The starting design, a 64-residue minibinder, sat with its first strand paired against a strand of N-acetylmuramoyl-L-alanine amidase from Clostridioides difficile. All structures and outcomes here came from computation, and none was measured experimentally.

Target: FTSIHYNASDTTGHGVEVFYKLKDKNGGTTKTVATNILNRILEKFKLTNRGIKTRVLPSDSTKDYLYVLRSNDMPAVLVECAFLDNENDMSLINSSAKVKEMGTQIGKGIEDSLK

Starting binder: MSKRIVVYVDLPFRDKNGLIRIGLRIERTEDGFRYYLIYRNKDGELVEKEYESLDEIERVLELH

Modelled complex:
Amino acid sequence: FTSIHYNASDTTGHGVEVFYKLKDKNGGTTKTVATNILNRILEKFKLTNRGIKTRVLPSDSTKDYLYVLRSNDMPAVLVECAFLDNENDMSLINSSAKVKEMGTQIGKGIEDSLK
Amino acid sequence: MSKRIVVYVDLPFRDKNGLIRIGLRIERTEDGFRYYLIYRNKDGELVEKEYESLDEIERVLELH
Repeated sequence: FTSIHYNASDTTGHGVEVFYKLKDKNGGTTKTVATNILNRILEKFKLTNRGIKTRVLPSDSTKDYLYVLRSNDMPAVLVECAFLDNENDMSLINSSAKVKEMGTQIGKGIEDSLK
Repeated sequence: MSKRIVVYVDLPFRDKNGLIRIGLRIERTEDGFRYYLIYRNKDGELVEKEYESLDEIERVLELH
């Protein structure tokens, strides 16, 4: 039966991706953070690697689409893991042990970036 | 000046307000790391709570 997708503008399938700030597209702190987090997740989870990405605001291509990145002066990224309309992705994260492990890997990716 | 990074995670679960988004902020200090979880409490308010270790961060991705 049909699962509800949570990507309001683009249902892209399955896997994991990390969005980072547009200003770092050619290199910089949030690109490094996104890379380290993605690597940690993929080390422990058999999720399709959708890569690290930037996304522009449709009304202003100089600004990040994601409000949490656009409105935050600190280095910030957004992790999108496992789409709800994908049965395989959901089976990889649908237990408390797998949720805990995902959080641990994200935290380790942040720590790698703060060294 | 301390370094700090915040990560937002969109969990694959929905509550009455839509997708659940959790923030994790980690700050490097001279004595180690400080860990903060940003989430909505039972009353729907955004709160930020300090934790002692990554082991406690495991609750970032748990839904109740």

Binder Val6, Tyr8 and Asp10 made backbone hydrogen bonds along target Pro75, Val77 and Val79. Binder Ile5, Val7, Leu24 and Ile26 gathered around Ile110 on a target helix, while the binder's own helix reached target Lys100. Each round introduced substitutions into the incumbent, the best design so far.

Round 1 put p.Val7Leu, p.Phe13Leu and p.Tyr35Ser in the binder, likely making it far poorer than the incumbent. Binder Val7 had nestled among target Ile37, Val77, Ile106 and Ile110, and binder Tyr35 had hydrogen-bonded to target Glu111. Leucine might crowd that pocket and serine fall short of the glutamate, but no reliable placement emerged to check either idea.

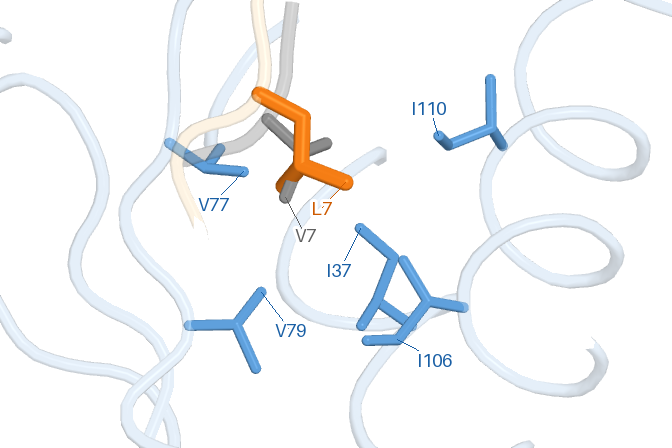
Binder p.Val7Leu is shown with the old side chain gray, the new one orange, and target residues including Ile37, Val77 and Ile110 blue. Each close-up shows one of several predicted models, with close polar atoms joined by dashes; the text goes by what most predictions agree on, which may be fewer bonds.

Under p.Val6His, p.Arg14Ile and p.Glu62Ile in round 2, predicted binding was about the same, and the incumbent stayed. Binder His6 preserved the strand pairing. Binder Arg14's contact with target Tyr6 and binder Glu62's salt bridge to target Lys100 both disappeared, suggesting neither was essential.

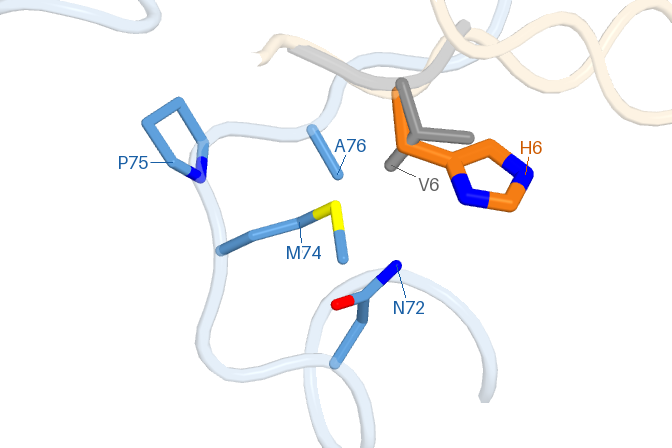
Binder p.Val6His is shown beside target Met74, Pro75 and Ala76.

When round 3 introduced p.Val6Ile and p.Leu54Ala, binding was predicted to weaken. Binder Ile6 kept the backbone bonds but lost target Ala76. Binder Leu54 had rested on target Gly107, where the absent side chain leaves room on the helix, and alanine was probably too short to fill that space.

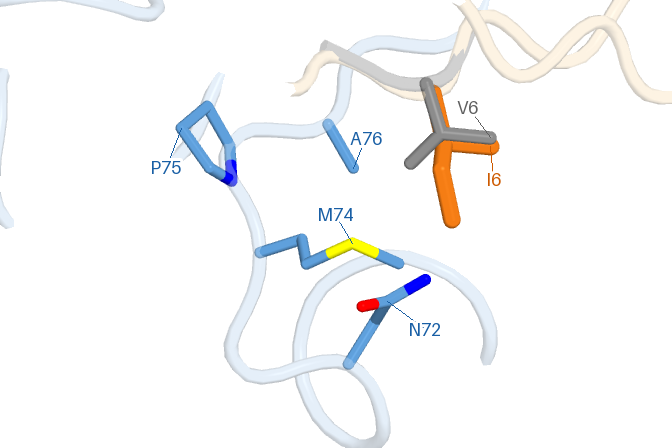
Binder p.Val6Ile is shown beside target Met74, Pro75 and Ala76.

Round 4, with p.Arg21Leu, p.Ile26Val and p.Leu54Asn, likely gave a poorer binder. Binder position 21 let go of target Leu78, and neither Val26 nor Asn54 of the binder sat firmly against target Gly107. The shorter or more polar replacements seemed to loosen the fit.

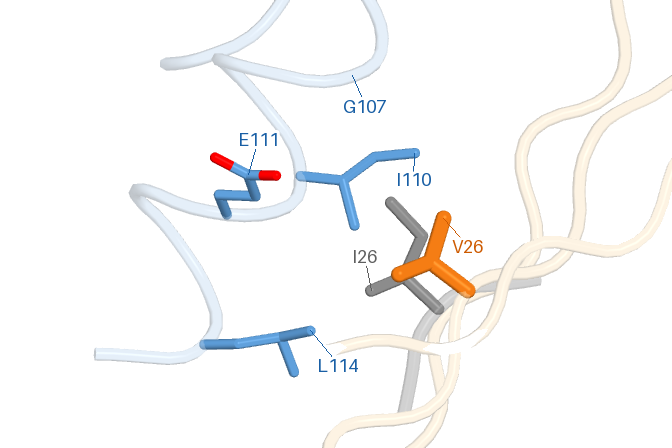
Binder p.Ile26Val is shown with target Gly107, Ile110 and Leu114.

Under p.Val7Leu and p.Glu58Trp in round 5, modelled binding was worse. Binder Leu7 exchanged target Ile37 for Val79, while binder position 58 left target Lys100 for Val99 and Gly103. Both new side chains found partners, so the contacts did not readily explain the decline.

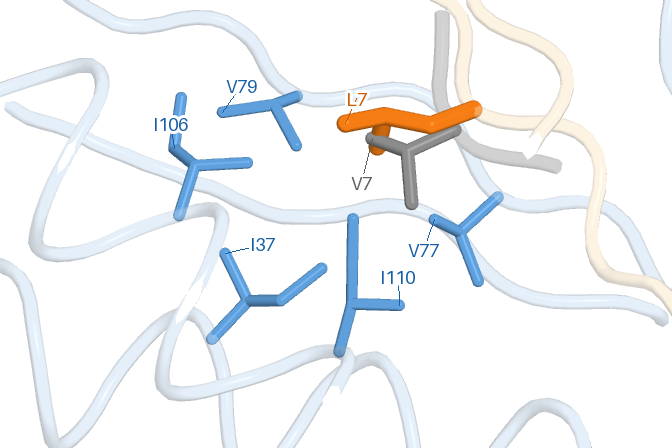
Binder p.Val7Leu is shown among target Ile37, Val79 and Ile106.

With p.Tyr8Phe, p.Arg28Lys and p.Glu58Gly introduced in round 6, binding was expected to improve, and this became the incumbent. Binder Phe8 gave up the hydrogen bond to target Asn72 but still lay on target Val68 and Leu78. Binder Lys28 likewise stayed against target Leu114 without arginine's hydrogen bond. Binder Asp55 gained a salt bridge to target Lys100, perhaps because removing binder Glu58 freed the lysine.

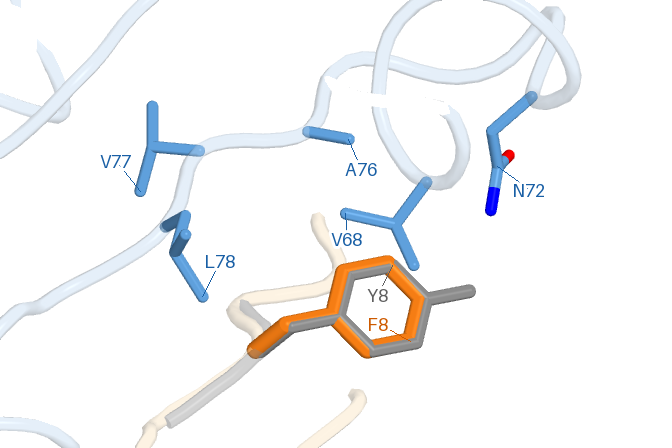
Binder p.Tyr8Phe is shown with target Val68, Asn72 and Leu78.

Round 7 brought p.Val9Ala and p.Phe13Leu, likely a better binder, and both were carried forward. Binder Ala9 drew back from target Val79 and Ile106, and binder Leu13 from target Asn94 and Val99. Binder Pro12 took over the latter pair, and binder Arg21 formed a salt bridge with target Glu80. Less bulk may have let these neighbours settle closer.

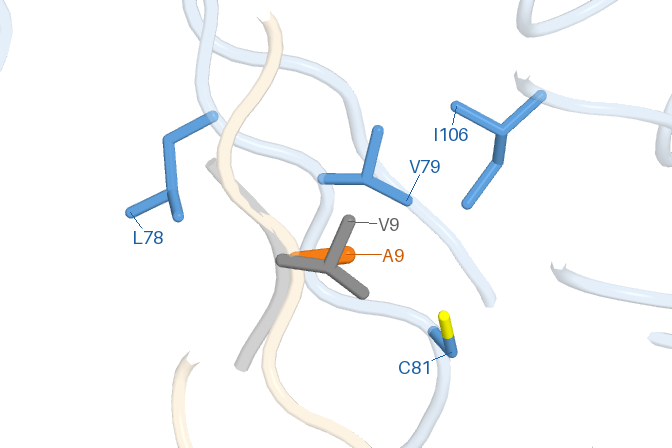
Binder p.Val9Ala is shown near target Leu78, Val79 and Ile106.

Under p.Leu11Glu, p.Pro12Gln and p.Leu54Thr in round 8, predicted binding was far worse, with no dependable model of the complex. Binder Pro12 had lain against target Met90, Ile93, Asn94 and Val99, binder Leu11 near target Met102, and binder Leu54 on target Gly107 and Lys108. Polar replacements plausibly suited these largely nonpolar surfaces badly.

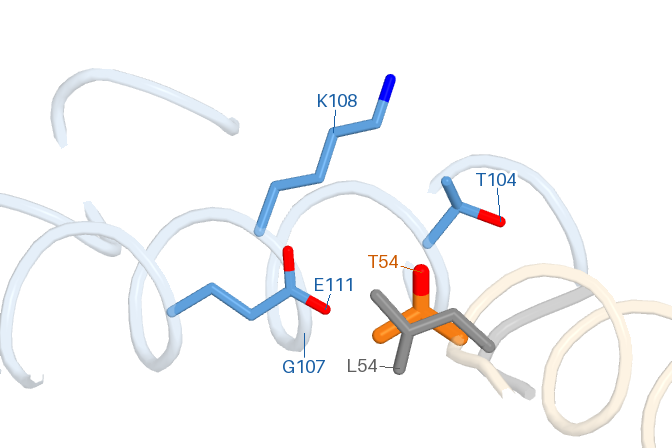
Binder p.Leu54Thr is shown with target Thr104, Gly107 and Lys108.

When round 9 introduced p.Asp10Tyr, p.Arg21Trp and p.Gly58Glu, binding was predicted to weaken greatly. Binder Tyr10 removed a like charge near target Glu80 and reached target Ser3 and His5, but lost the backbone bond to target Val79. Binder Trp21 kept none of arginine's contacts, and binder Pro12 lost packing. Restoring binder Glu58 against target Lys100 did not compensate.

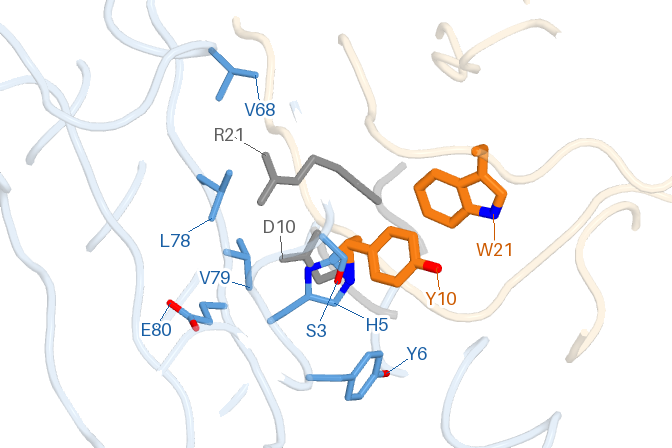
Binder p.Asp10Tyr and p.Arg21Trp are shown with target Ser3, His5, Leu78 and Glu80.

Round 10 placed p.Phe8Leu, p.Gly18Arg and p.Leu19Ala in the binder, likely leaving it much poorer. Binder Leu8 retained the existing contacts, binder Arg18 only brushed the target, and binder Ala19 lost target Met90. The damage may have been indirect, since binder Arg21's salt bridge and part of binder Pro12's packing also went.

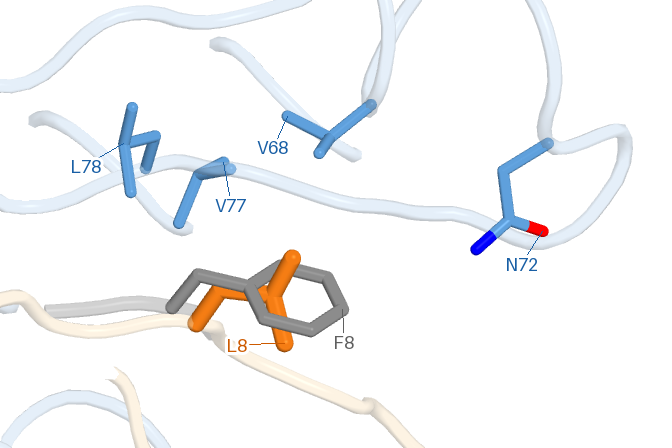
Binder p.Phe8Leu is shown with target Val68, Val77 and Leu78.

Under p.Ile5Tyr, p.Arg21Met and p.Leu61His in round 11, computed binding was far worse, and the binder's position became uncertain. Binder Ile5 had fitted among target Val33, Ile110, Ser113 and Leu114, where tyrosine may have been too large. Methionine also lacked the charge to pair with target Glu80.

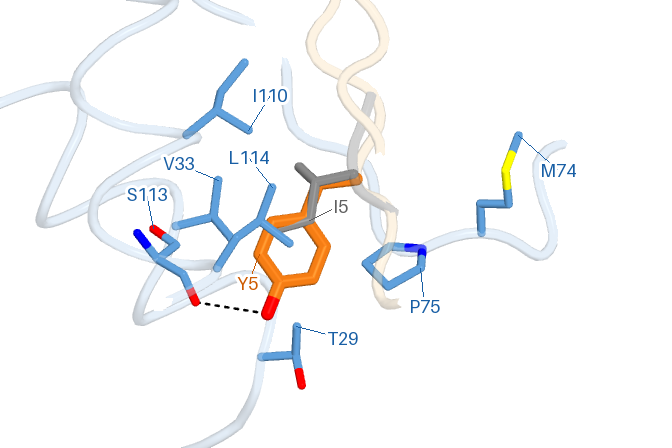
Binder p.Ile5Tyr is shown among target Val33, Ile110 and Leu114.

With p.Leu11Val and p.Arg59Met introduced in round 12, binding was expected to weaken sharply. Binder Leu11's light touch on target Cys81, Val99 and Met102 vanished, and binder Leu24 lost target Ile106, while binder position 59 still grazed target Lys100. Such modest changes hardly explained the size of the drop.

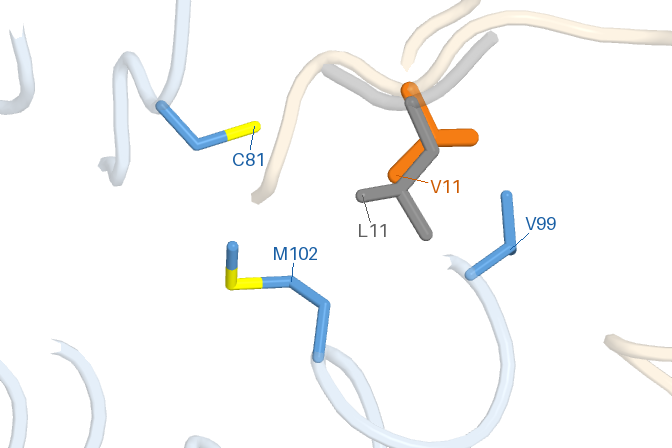
Binder p.Leu11Val is shown near target Cys81, Val99 and Met102.

Round 13, with p.Arg4Ser, p.Val7Ala and p.Asp55Glu, likely produced a better binder, which became the incumbent. Binder Ser4 eased off target Met74, binder Ala7 kept only target Ile110, and binder Ile5 gained target Pro75. Binder Asp55 had by then been only skimming target Lys100, whereas the longer glutamate made a salt bridge. That reach may have helped, though its contribution was not isolated.

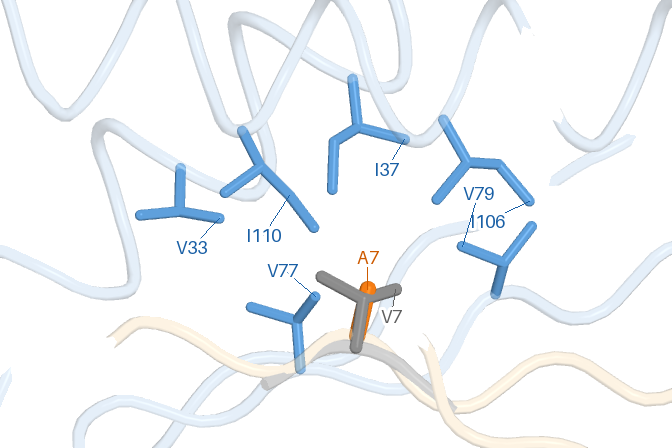
Binder p.Val7Ala is shown among target Ile37, Val77, Ile106 and Ile110.

Under p.Val6Trp, p.Ala9Phe and p.Glu55Trp in round 14, predicted binding was worse. Binder Trp6 added packing against target Pro75, and binder Phe9 against target Ile106. However, binder position 55 lost its salt bridge and binder Pro12 lost target Val99, which apparently outweighed the added aromatic surface.

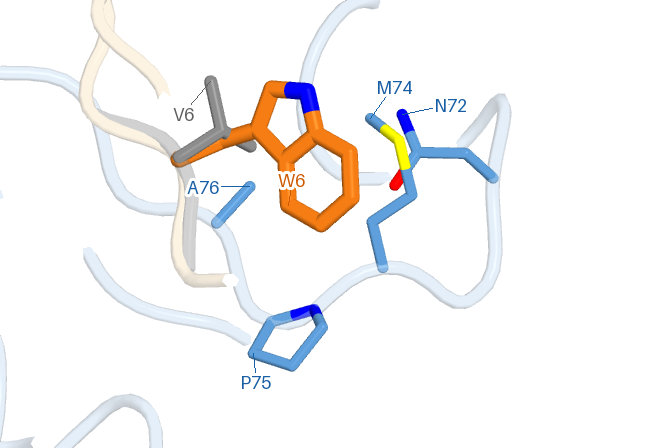
Binder p.Val6Trp is shown beside target Met74, Pro75 and Ala76.

When round 15 introduced p.Leu13Met and p.Arg21Lys, modelled binding weakened. Binder Met13 reached target Val99, but binder Lys21 held neither target Leu78 nor Glu80. Positive charge alone seemed insufficient, perhaps because lysine lacks arginine's length and flat guanidinium group.

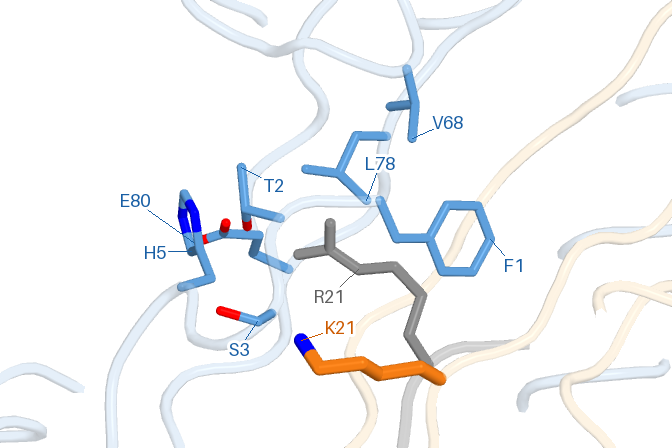
Binder p.Arg21Lys is shown with target His5, Leu78 and Glu80.

Round 16 combined p.Ile5Val, p.Ala7Val and p.Phe33Arg, likely giving a far poorer binder. Binder Val7 recovered its old contacts, but binder Val5 lost target Pro75 and Ser113. Binder Arg33 gained a salt bridge to target Glu111 while leaving target Leu114, possibly a poor trade, and binder Arg21 lost its salt bridge.

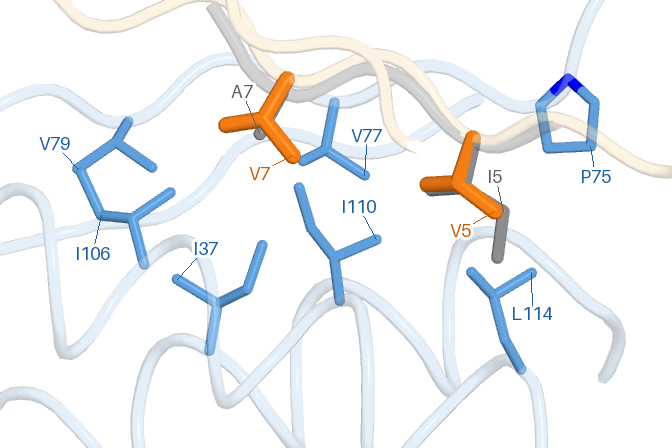
Binder p.Ile5Val and p.Ala7Val are shown with target Ile37, Pro75, Ile110 and Leu114.

Under p.Leu19Pro, p.Asn41Asp and p.Arg59Glu in round 17, predicted binding was essentially unaffected, and the incumbent stayed. Binder position 19 lost target Tyr6, and binder Pro12 lost target Ile93. Binder positions 41 and 59 had little or no contact either way, consistent with peripheral roles.

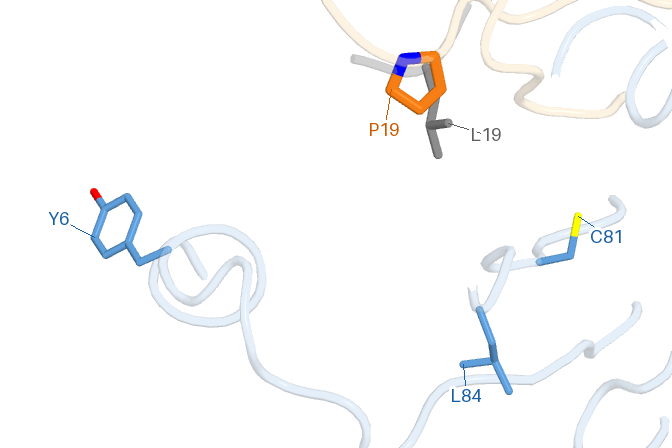
Binder p.Leu19Pro is shown near target Tyr6, Cys81 and Leu84.

With p.Ala7Ile, p.Asp10Asn and p.Leu61Glu introduced in round 18, binding was expected to weaken greatly, and no trustworthy arrangement emerged. Asparagine should have relieved repulsion from target Glu80. Against that, isoleucine added bulk by target Ile110 and glutamate put charge near target Val99 and Gly103, but the cause remained unresolved.

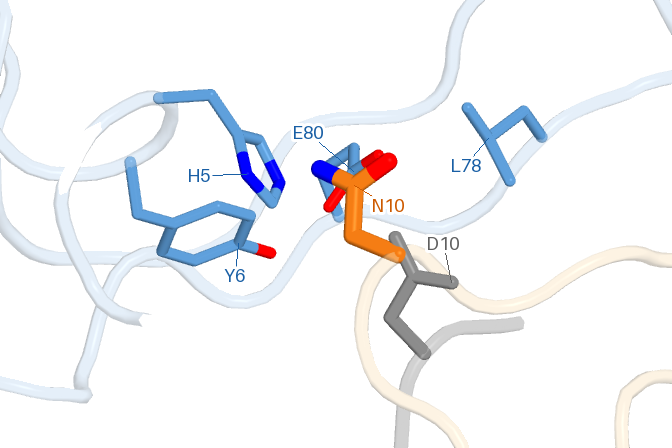
Binder p.Asp10Asn, laid onto the earlier design's pose, is shown with target His5, Tyr6, Leu78 and Glu80.

The best design came from round 13 and was predicted to bind far better than the start, with a confidently modelled interface. It carried p.Arg4Ser, p.Val7Ala, p.Tyr8Phe, p.Val9Ala, p.Phe13Leu, p.Arg28Lys, p.Asp55Glu and p.Glu58Gly.

Final binder: MSKSIVAFADLPLRDKNGLIRIGLRIEKTEDGFRYYLIYRNKDGELVEKEYESLEEIGRVLELH

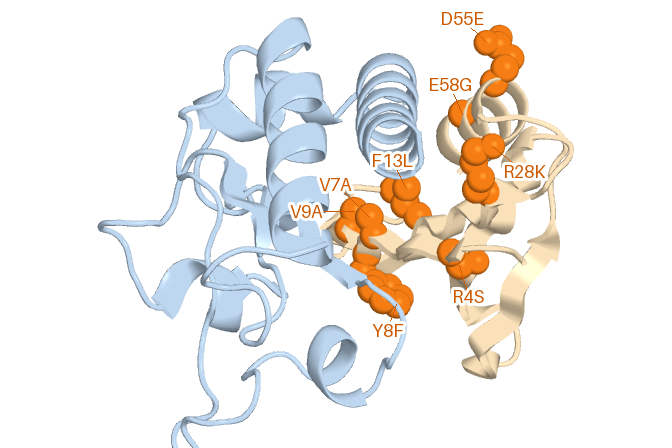
The final complex is shown with the target pale blue, the binder pale orange, and side chains differing from the start as orange spheres.

Because substitutions always came in groups, preferences at single positions remained inferences. The predictions favored a binder strand paired through positions 6 and 8 with target Pro75, Val77 and Val79, carrying phenylalanine at 8 and small side chains at 7 and 9. They favored hydrophobic cover of the target helix from Ile106 to Leu114, supplied by binder Ile5, Leu24, Ile26, Phe33 and Leu54, with binder Pro12 against target Asn94 and Val99. The preferred charges were binder Arg21 opposite target Glu80 and binder Glu55 opposite target Lys100. The predictions argued against enlarging binder positions 7 and 9, shortening Ile5, Ile26 or Leu54, or replacing Arg21, even with lysine. They also favored keeping binder Asp10, Leu11 and Leu61, whose contacts looked unpromising but whose replacement always accompanied a large predicted loss.